# Substitutions in a minibinder for a Vulcanisaeta RelE family toxin

The target is a type II toxin-antitoxin system RelE family toxin from Vulcanisaeta.

Target sequence: MSEYSVRFTRKAKKTLDNLPNDVRNRILARINELIINPICEKRLKGRLERLCRMRIGDYRVVYLIDHENQVVVIIDIGKRENIYDRL

Starting binder: MDEEEREVYKIILRQALRTGDVSMALIAADSVEDLRELLELVKRFREAMRRKGNKEGEEIYRRMIEIIEREIEKEEARQ

The predicted pose of the binder on its target:
């Protein structure tokens, strides 16, 4: 199977909707590339090692690839200093 | 939690179950309200494991519930 679907957490969707249009469009373009070629660009460390991240300018996108169900889940989007650090 | 969000958390929790670590689901939450919604979903997943007789899965989710409850208490204690 060569086609993946994409899903967003509520948190990631809210962030995406509030981004400037040009930034949002660049992130969406990179997500589309990810759906076509679902590669983990860089793993997070420690107990989050099943998560991946990619960089778009000053922003990071944290995602999960579920190869079994052929879905990419966008977990969080944010600037480097703000991403996943709020827990 | 609407149907779309539930399906997203279901995917996340399946992966979390494989490691026994709820951290992936916790970082998806943006508020105490999100944590409470996550807590209720995990309780339903635990009940499903209990009904199936999957004691290993039931225990893993029980531990996740405890962790989520502690996160809620921690967040509620902040100023």
């Amino acid at each position: 199977m060569s086609e993946y679907s994409v899903r967003f957490t509520r948190k990631a969707k809210k962030t995406l909707d509030n981004l400037p249009n040009d930034v949002r469009n660049r992130i969406l373009a990179r997500i589309n590339e990810l759906i076509i070629n679902p590669i983990c660009e860089k793993r997070l460390k420690g107990r989050l090692e099943r998560l991946c991240r990619m960089r778009i300018g000053d922003y990071r996108v944290v995602y999960l690839i579920d190869h079994e169900n052929q879905v990419v889940v966008i977990i969080d989007i944010g600037k480097r200093e703000n991403i996943y650090d709020r827990l | 939690m609407d149907e779309e969000e539930r399906e997203v958390y279901k995917i996340i929790l399946r992966q979390a179950l494989r490691t026994g670590d709820v951290s992936m689901a916790l970082i998806a939450a943006d508020s105490v309200e999100d944590l409470r919604e996550l807590l209720e979903l995990v309780k339903r997943f635990r009940e499903a494991m209990r009904r199936k007789g999957n004691k290993e899965g039931e225990e893993i989710y029980r531990r996740m519930i405890e962790i989520i409850e502690r996160e809620i208490e921690k967040e509620e204690a902040r100023q």

All structures here are computer models, and every effect on binding is predicted from them rather than measured.

## 1. V8L

Swapping in V8L is predicted to leave the binder much weaker than the starting design. V8, in the binder's first helix, rests on the target strand formed by R7, F8 and T9. Leucine keeps these contacts and reaches target V73, but binder I11 loses target V71 and V73, and binder E37 loses its salt bridge to target R10. The larger side chain probably crowds a snug site. The starting design remains the current lead.

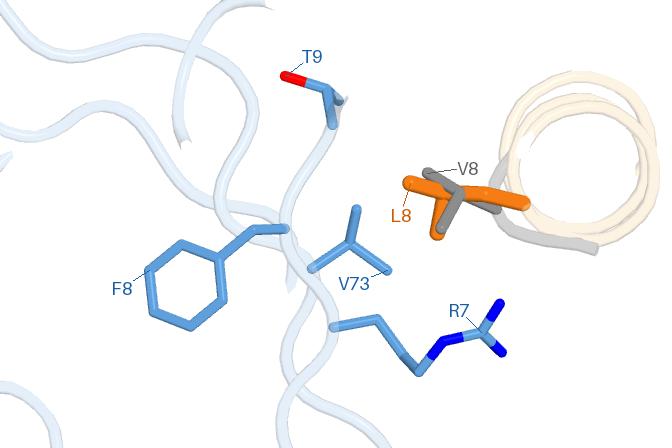
V8L beside target R7, F8, T9 and V73, with the old side chain in gray, the new one in orange and target residues in blue. Dashes in these pictures mark polar contacts in a single prediction; only those that persist from model to model count as bonds in the text.

## 2. D21E

With D21E, the binder's predicted hold on the target loosens sharply. Aspartate and glutamate both lie against target R47 from the loop after the first helix. Elsewhere, binder E5 trades a hydrogen bond to the backbone of target R10 for a salt bridge with that residue. These contacts do not explain so large a loss, and D21 stays.

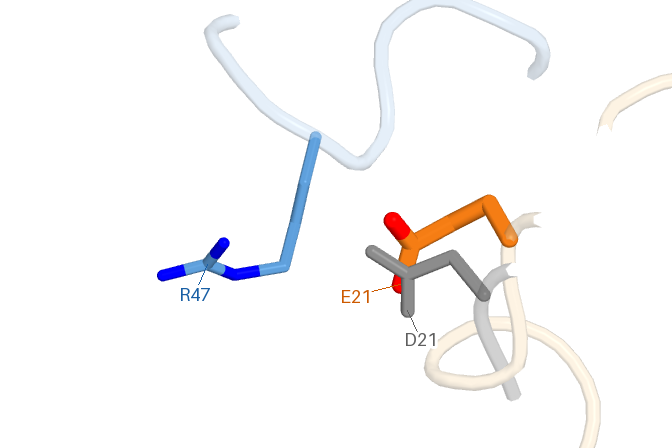
D21E with target R47.

## 3. D34E

If you make D34E, predicted binding goes up. D34, in the third helix, already forms a salt bridge with target R10. Glutamate keeps it and also nestles against the arginine, probably thanks to its extra methylene. Binder E5 shifts to a salt bridge with R10, and binder E4 gains one with target K13. This mutant becomes the current lead.

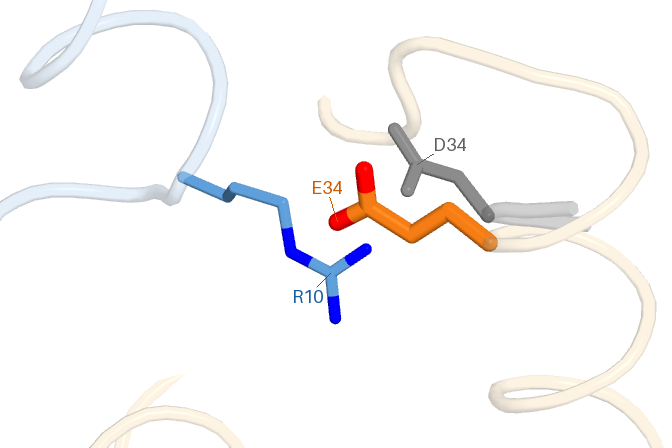
D34E with target R10.

## 4. E7L

Relative to the current lead, E7L is expected to give a roughly equivalent binder. E7, in the first helix, has no lasting contact with the target, whereas leucine leans on target R7. Binder E4 also switches its salt bridge from target K13 to R7. The added contact brings no clear benefit, so the substitution is not kept here.

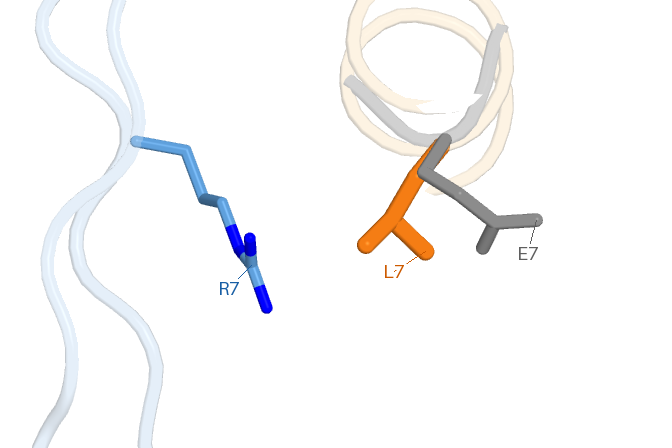
E7L with target R7.

## 5. E7L/T19A/I27V

Think of E7L/T19A/I27V as a predicted upgrade to binding. L7 and E4 again meet target R7, and alanine at 19 preserves threonine's contact with target R50. In the second helix, V27 retains the backbone hydrogen bond to target K11 and contacts with L48 and L87, but gives up L51 and I75.

Since E7L alone was neutral, the smaller side chains may help the helices settle, though neither is tested alone. All three substitutions join D34E in the current lead.

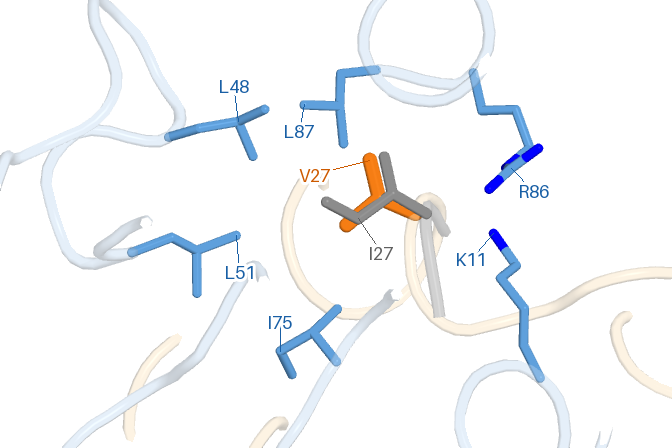
I27V with target K11, L48, L51, I75, R86 and L87.

## 6. E5P

Swapping in E5P should, by the model, leave a far weaker binder. Proline still touches target R10 but cannot form glutamate's salt bridge, and binder I11 loses target V71. Proline offers no polar side chain and lacks a backbone NH, so it may both remove a useful interaction and distort the start of the first helix. E5 stays.

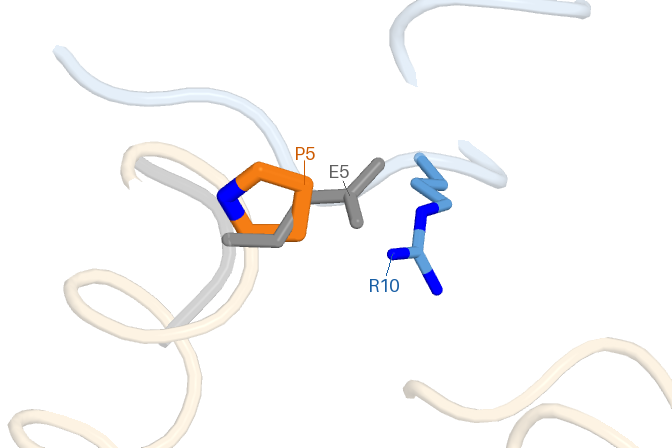
E5P with target R10.

## 7. S23E/M24L/I67V

With S23E/M24L/I67V, the modelled grip becomes much looser. S23, in the second helix, only grazes target R47 and L48, while glutamate forms a salt bridge with R47. However, L24 keeps target L51 without methionine's contact to R50. Binder Q15 loses its hydrogen bond to R50, and binder D21 leaves R47. Position 67, in the fourth helix, stays clear of the target.

The disruption around R50 may outweigh the new salt bridge, but blame cannot be assigned to one substitution. None is kept.

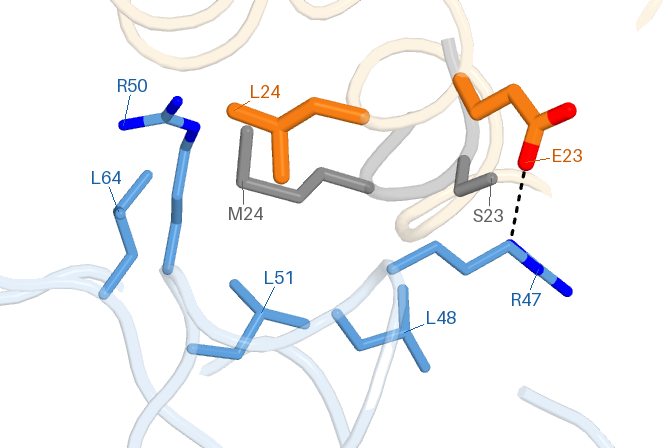
M24L and S23E with target R47, L48, R50, L51 and L64.

## 8. E5Q

If you make E5Q, computed binding stays about level. Glutamine gives up the salt bridge to target R10, but hydrogen-bonds to the backbone of F8 and R10 and lies along T9 and R10. Negative charge therefore seems dispensable here, and proline's problem was more likely its shape or its inability to make polar contacts. The current lead keeps E5.

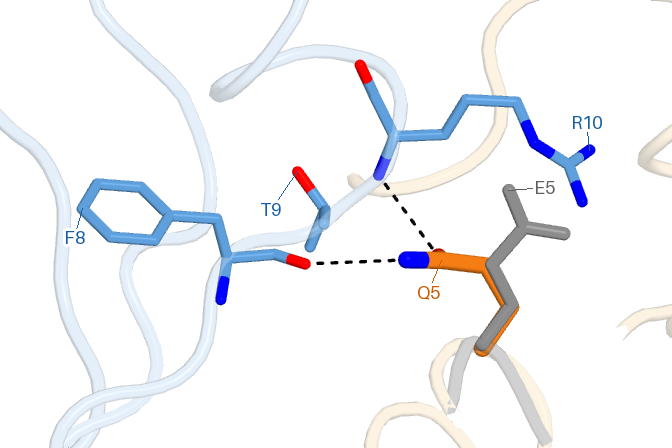
E5Q with target F8, T9 and R10.

## 9. I12V/S23D/M24L

Relative to the current lead, I12V/S23D/M24L makes a much poorer binder in the prediction. I12, in the first helix, sits on hydrophobic target V73 and I75, whereas the shorter valine only brushes L64 and I75. D23 forms a salt bridge with target R47, and binder D21 again loses that residue. L24 once more misses target R50, and binder Q15's hydrogen bond disappears. Poorer hydrophobic filling and a disturbed R50 are both plausible causes. The mutant is dropped.

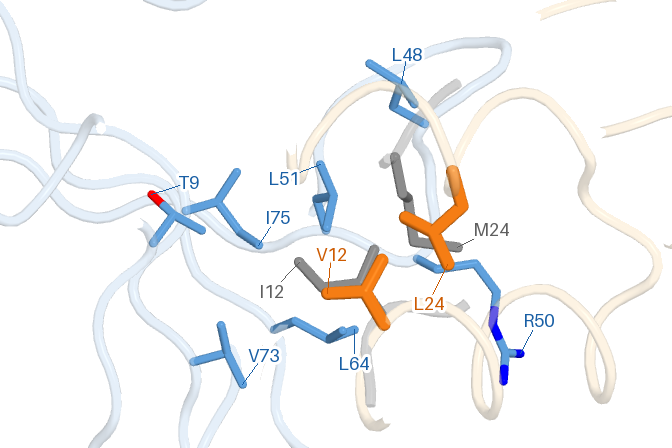
M24L and I12V with target T9, L48, R50, L51, L64, V73 and I75.

## 10. R18Y/A29Y/E34W

Think of R18Y/A29Y/E34W as a major downgrade to predicted binding. Binder R18, in the first helix, pairs with target E68. Tyrosine instead meets target R50, which binder A19 no longer contacts. Loop position 29 merely skims target K11 before and after. W34 touches target R10 without a salt bridge, and binder E37 loses its own, although binder D30 gains one. Aromatic rings seem poor replacements for these charge pairs, though their separate effects are unknown. None carries forward.

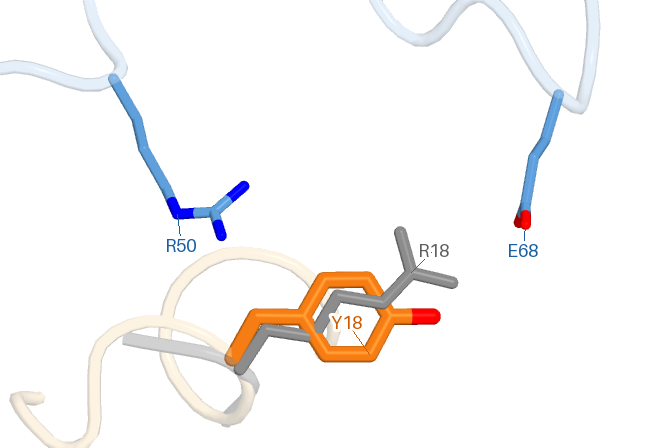
R18Y with target R50 and E68.

## 11. M24Q

Swapping in M24Q is expected to weaken the binder greatly. Glutamine keeps target L51 but loses R50. Binder Q15's hydrogen bond to R50 goes too, as does binder E34's salt bridge to target R10, and a new bridge from binder E75 to target R86 does not compensate.

This substitution isolates position 24 and repeats the R50 losses seen with leucine. Methionine's long, flexible, nonpolar chain may hold R50 where Q15 can reach it. M24 stays.

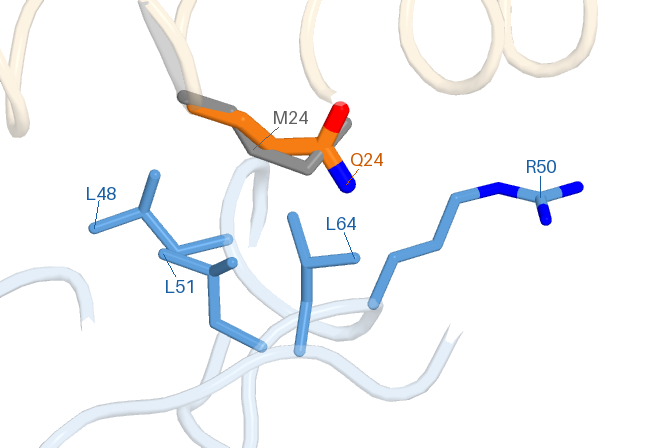
M24Q with target L48, R50, L51 and L64.

## 12. E4K/R14K/R18W

With E4K/R14K/R18W, the predicted hold slackens greatly. Reversing the charge at binder position 4 removes its salt bridge to target R7. K14 pairs with target E68 in place of arginine's partner, D66, while W18 leaves E68 for target R50. Binder I12 also loses target I75. Poorer charge matching along the first helix probably contributes, and the current lead stands.

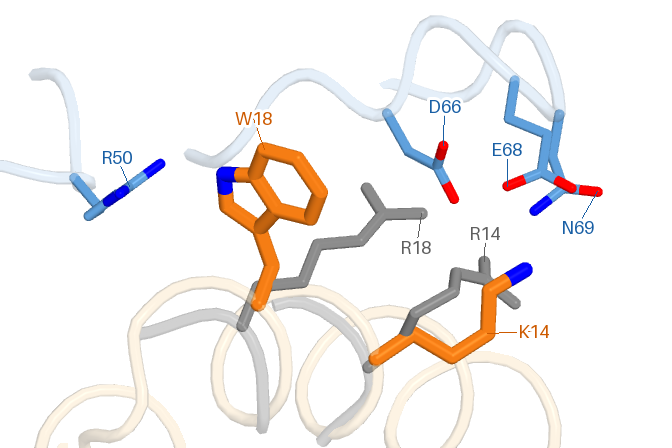
R14K and R18W with target R50, D66, E68 and N69.

## 13. V27I/A28M/E34D

If you make V27I/A28M/E34D, predicted binding falls steeply. The model cannot place this mutant reliably, so its contacts are unknown. I27 and D34 both worked in the starting interface, which casts suspicion on M28 without proving it responsible. Binder A28 sits at the end of the second helix, lightly touching target T9, K11 and I75, and methionine may not fit there. Nothing is kept.

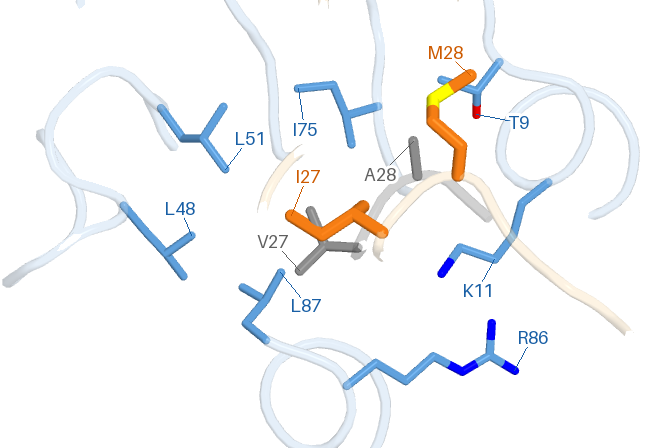
V27I and A28M with target T9, K11, L48, L51, I75, R86 and L87.

## 14. A29K

Relative to the current lead, A29K is computed to give a far poorer binder. Both side chains only graze target K11. Elsewhere, binder I12, D21 and M24 lose target V73, R47 and L51, respectively, while binder V27, A28 and D30 gain contacts. Positive charge near the target's lysines might shift the binder, but the local contacts do not explain the loss. A29 stays.

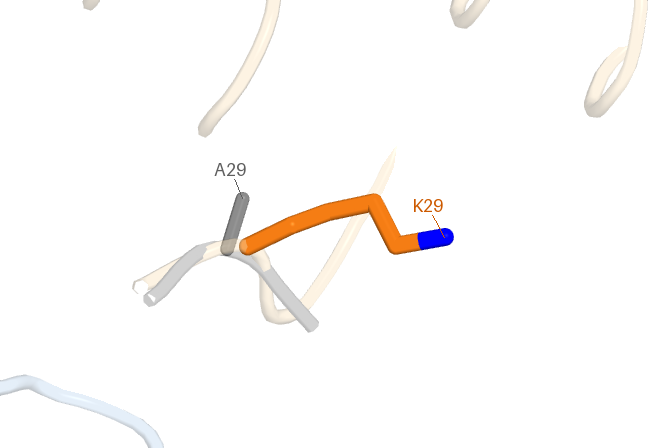
A29K, with no target residue close enough to be drawn.

## 15. I12V/A28D/E34K

Think of I12V/A28D/E34K as a large predicted step down in binding. No trustworthy binding arrangement emerges, so any explanation rests on the current lead's structure. There, V12 would shrink a hydrophobic contact, D28 would put a charge near target I75, and K34 would face the like charge of target R10. Any of these could hurt, and none is adopted.

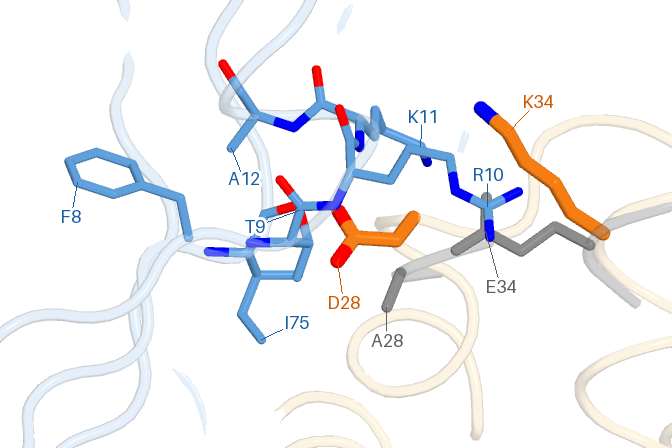
A28D and E34K laid onto the current lead's pose, with target F8, T9, R10, K11, A12 and I75.

## 16. E4D

Swapping in E4D is predicted to leave an about equally good binder. Aspartate preserves the salt bridge with target R7, suggesting that side-chain length matters little near this end of the first helix. E4 is retained.

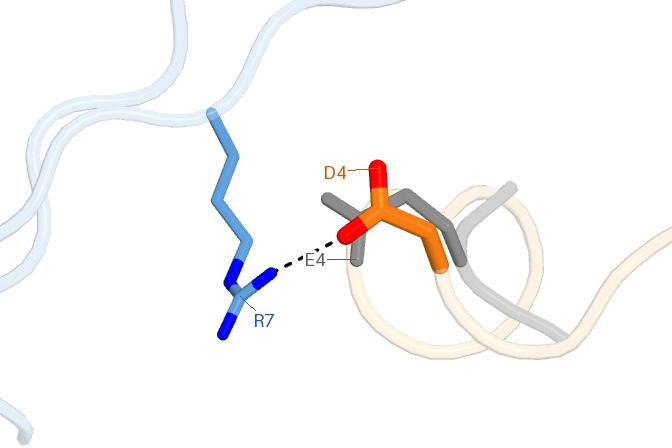
E4D with target R7.

## The final design and what the target favors

The best design is mutant 5, which carries E7L/T19A/I27V/D34E. It is predicted to bind far better than the starting design, and its interface is modelled with confidence.

Final binder: MDEEERLVYKIILRQALRAGDVSMALVAADSVEELRELLELVKRFREAMRRKGNKEGEEIYRRMIEIIEREIEKEEARQ

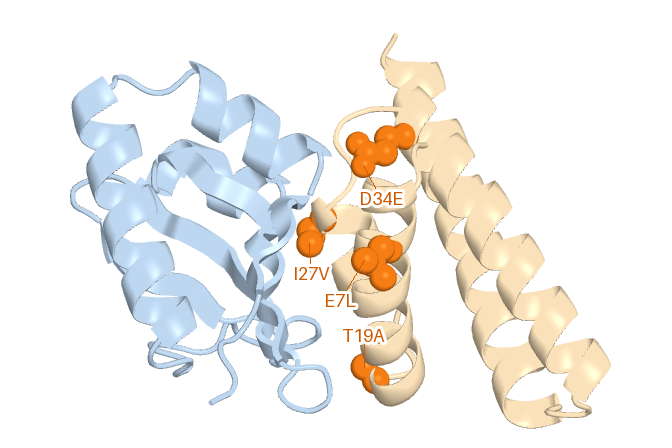
The final complex, with the target in pale blue, the binder in pale orange and side chains that differ from the start as orange spheres.

The predictions favor a closely fitted hydrophobic center. Binder V8, I11 and I12 cover the target's strands around R7 to T9, V71, V73 and I75, with valine preferred to leucine at 8. Binder M24 spans target R50 and L51 and appears to support Q15's hydrogen bond to R50. V27 contacts target L48 and L87, and is favored in combination with L7 and A19.

Around this center, the predictions favor complementary charges. Target R10 is met by binder E5, E34 and E37, with glutamate preferred to aspartate at 34 and glutamine tolerated at 5. Target R7 accepts either acid at binder position 4. Binder R14 and R18 pair with target D66 and E68, although they were replaced only alongside other substitutions.

The models argue against proline at binder position 5, glutamate at 21, glutamine at 24 and lysine at 29. Evidence from combined substitutions also cautions against shrinking I12, acids at 23, leucine at 24, bulk or charge at 28, aromatics at 18 and removing the acid at 34. Above all, the predictions favor preserving the existing fit, since a new contact often comes at the cost of others.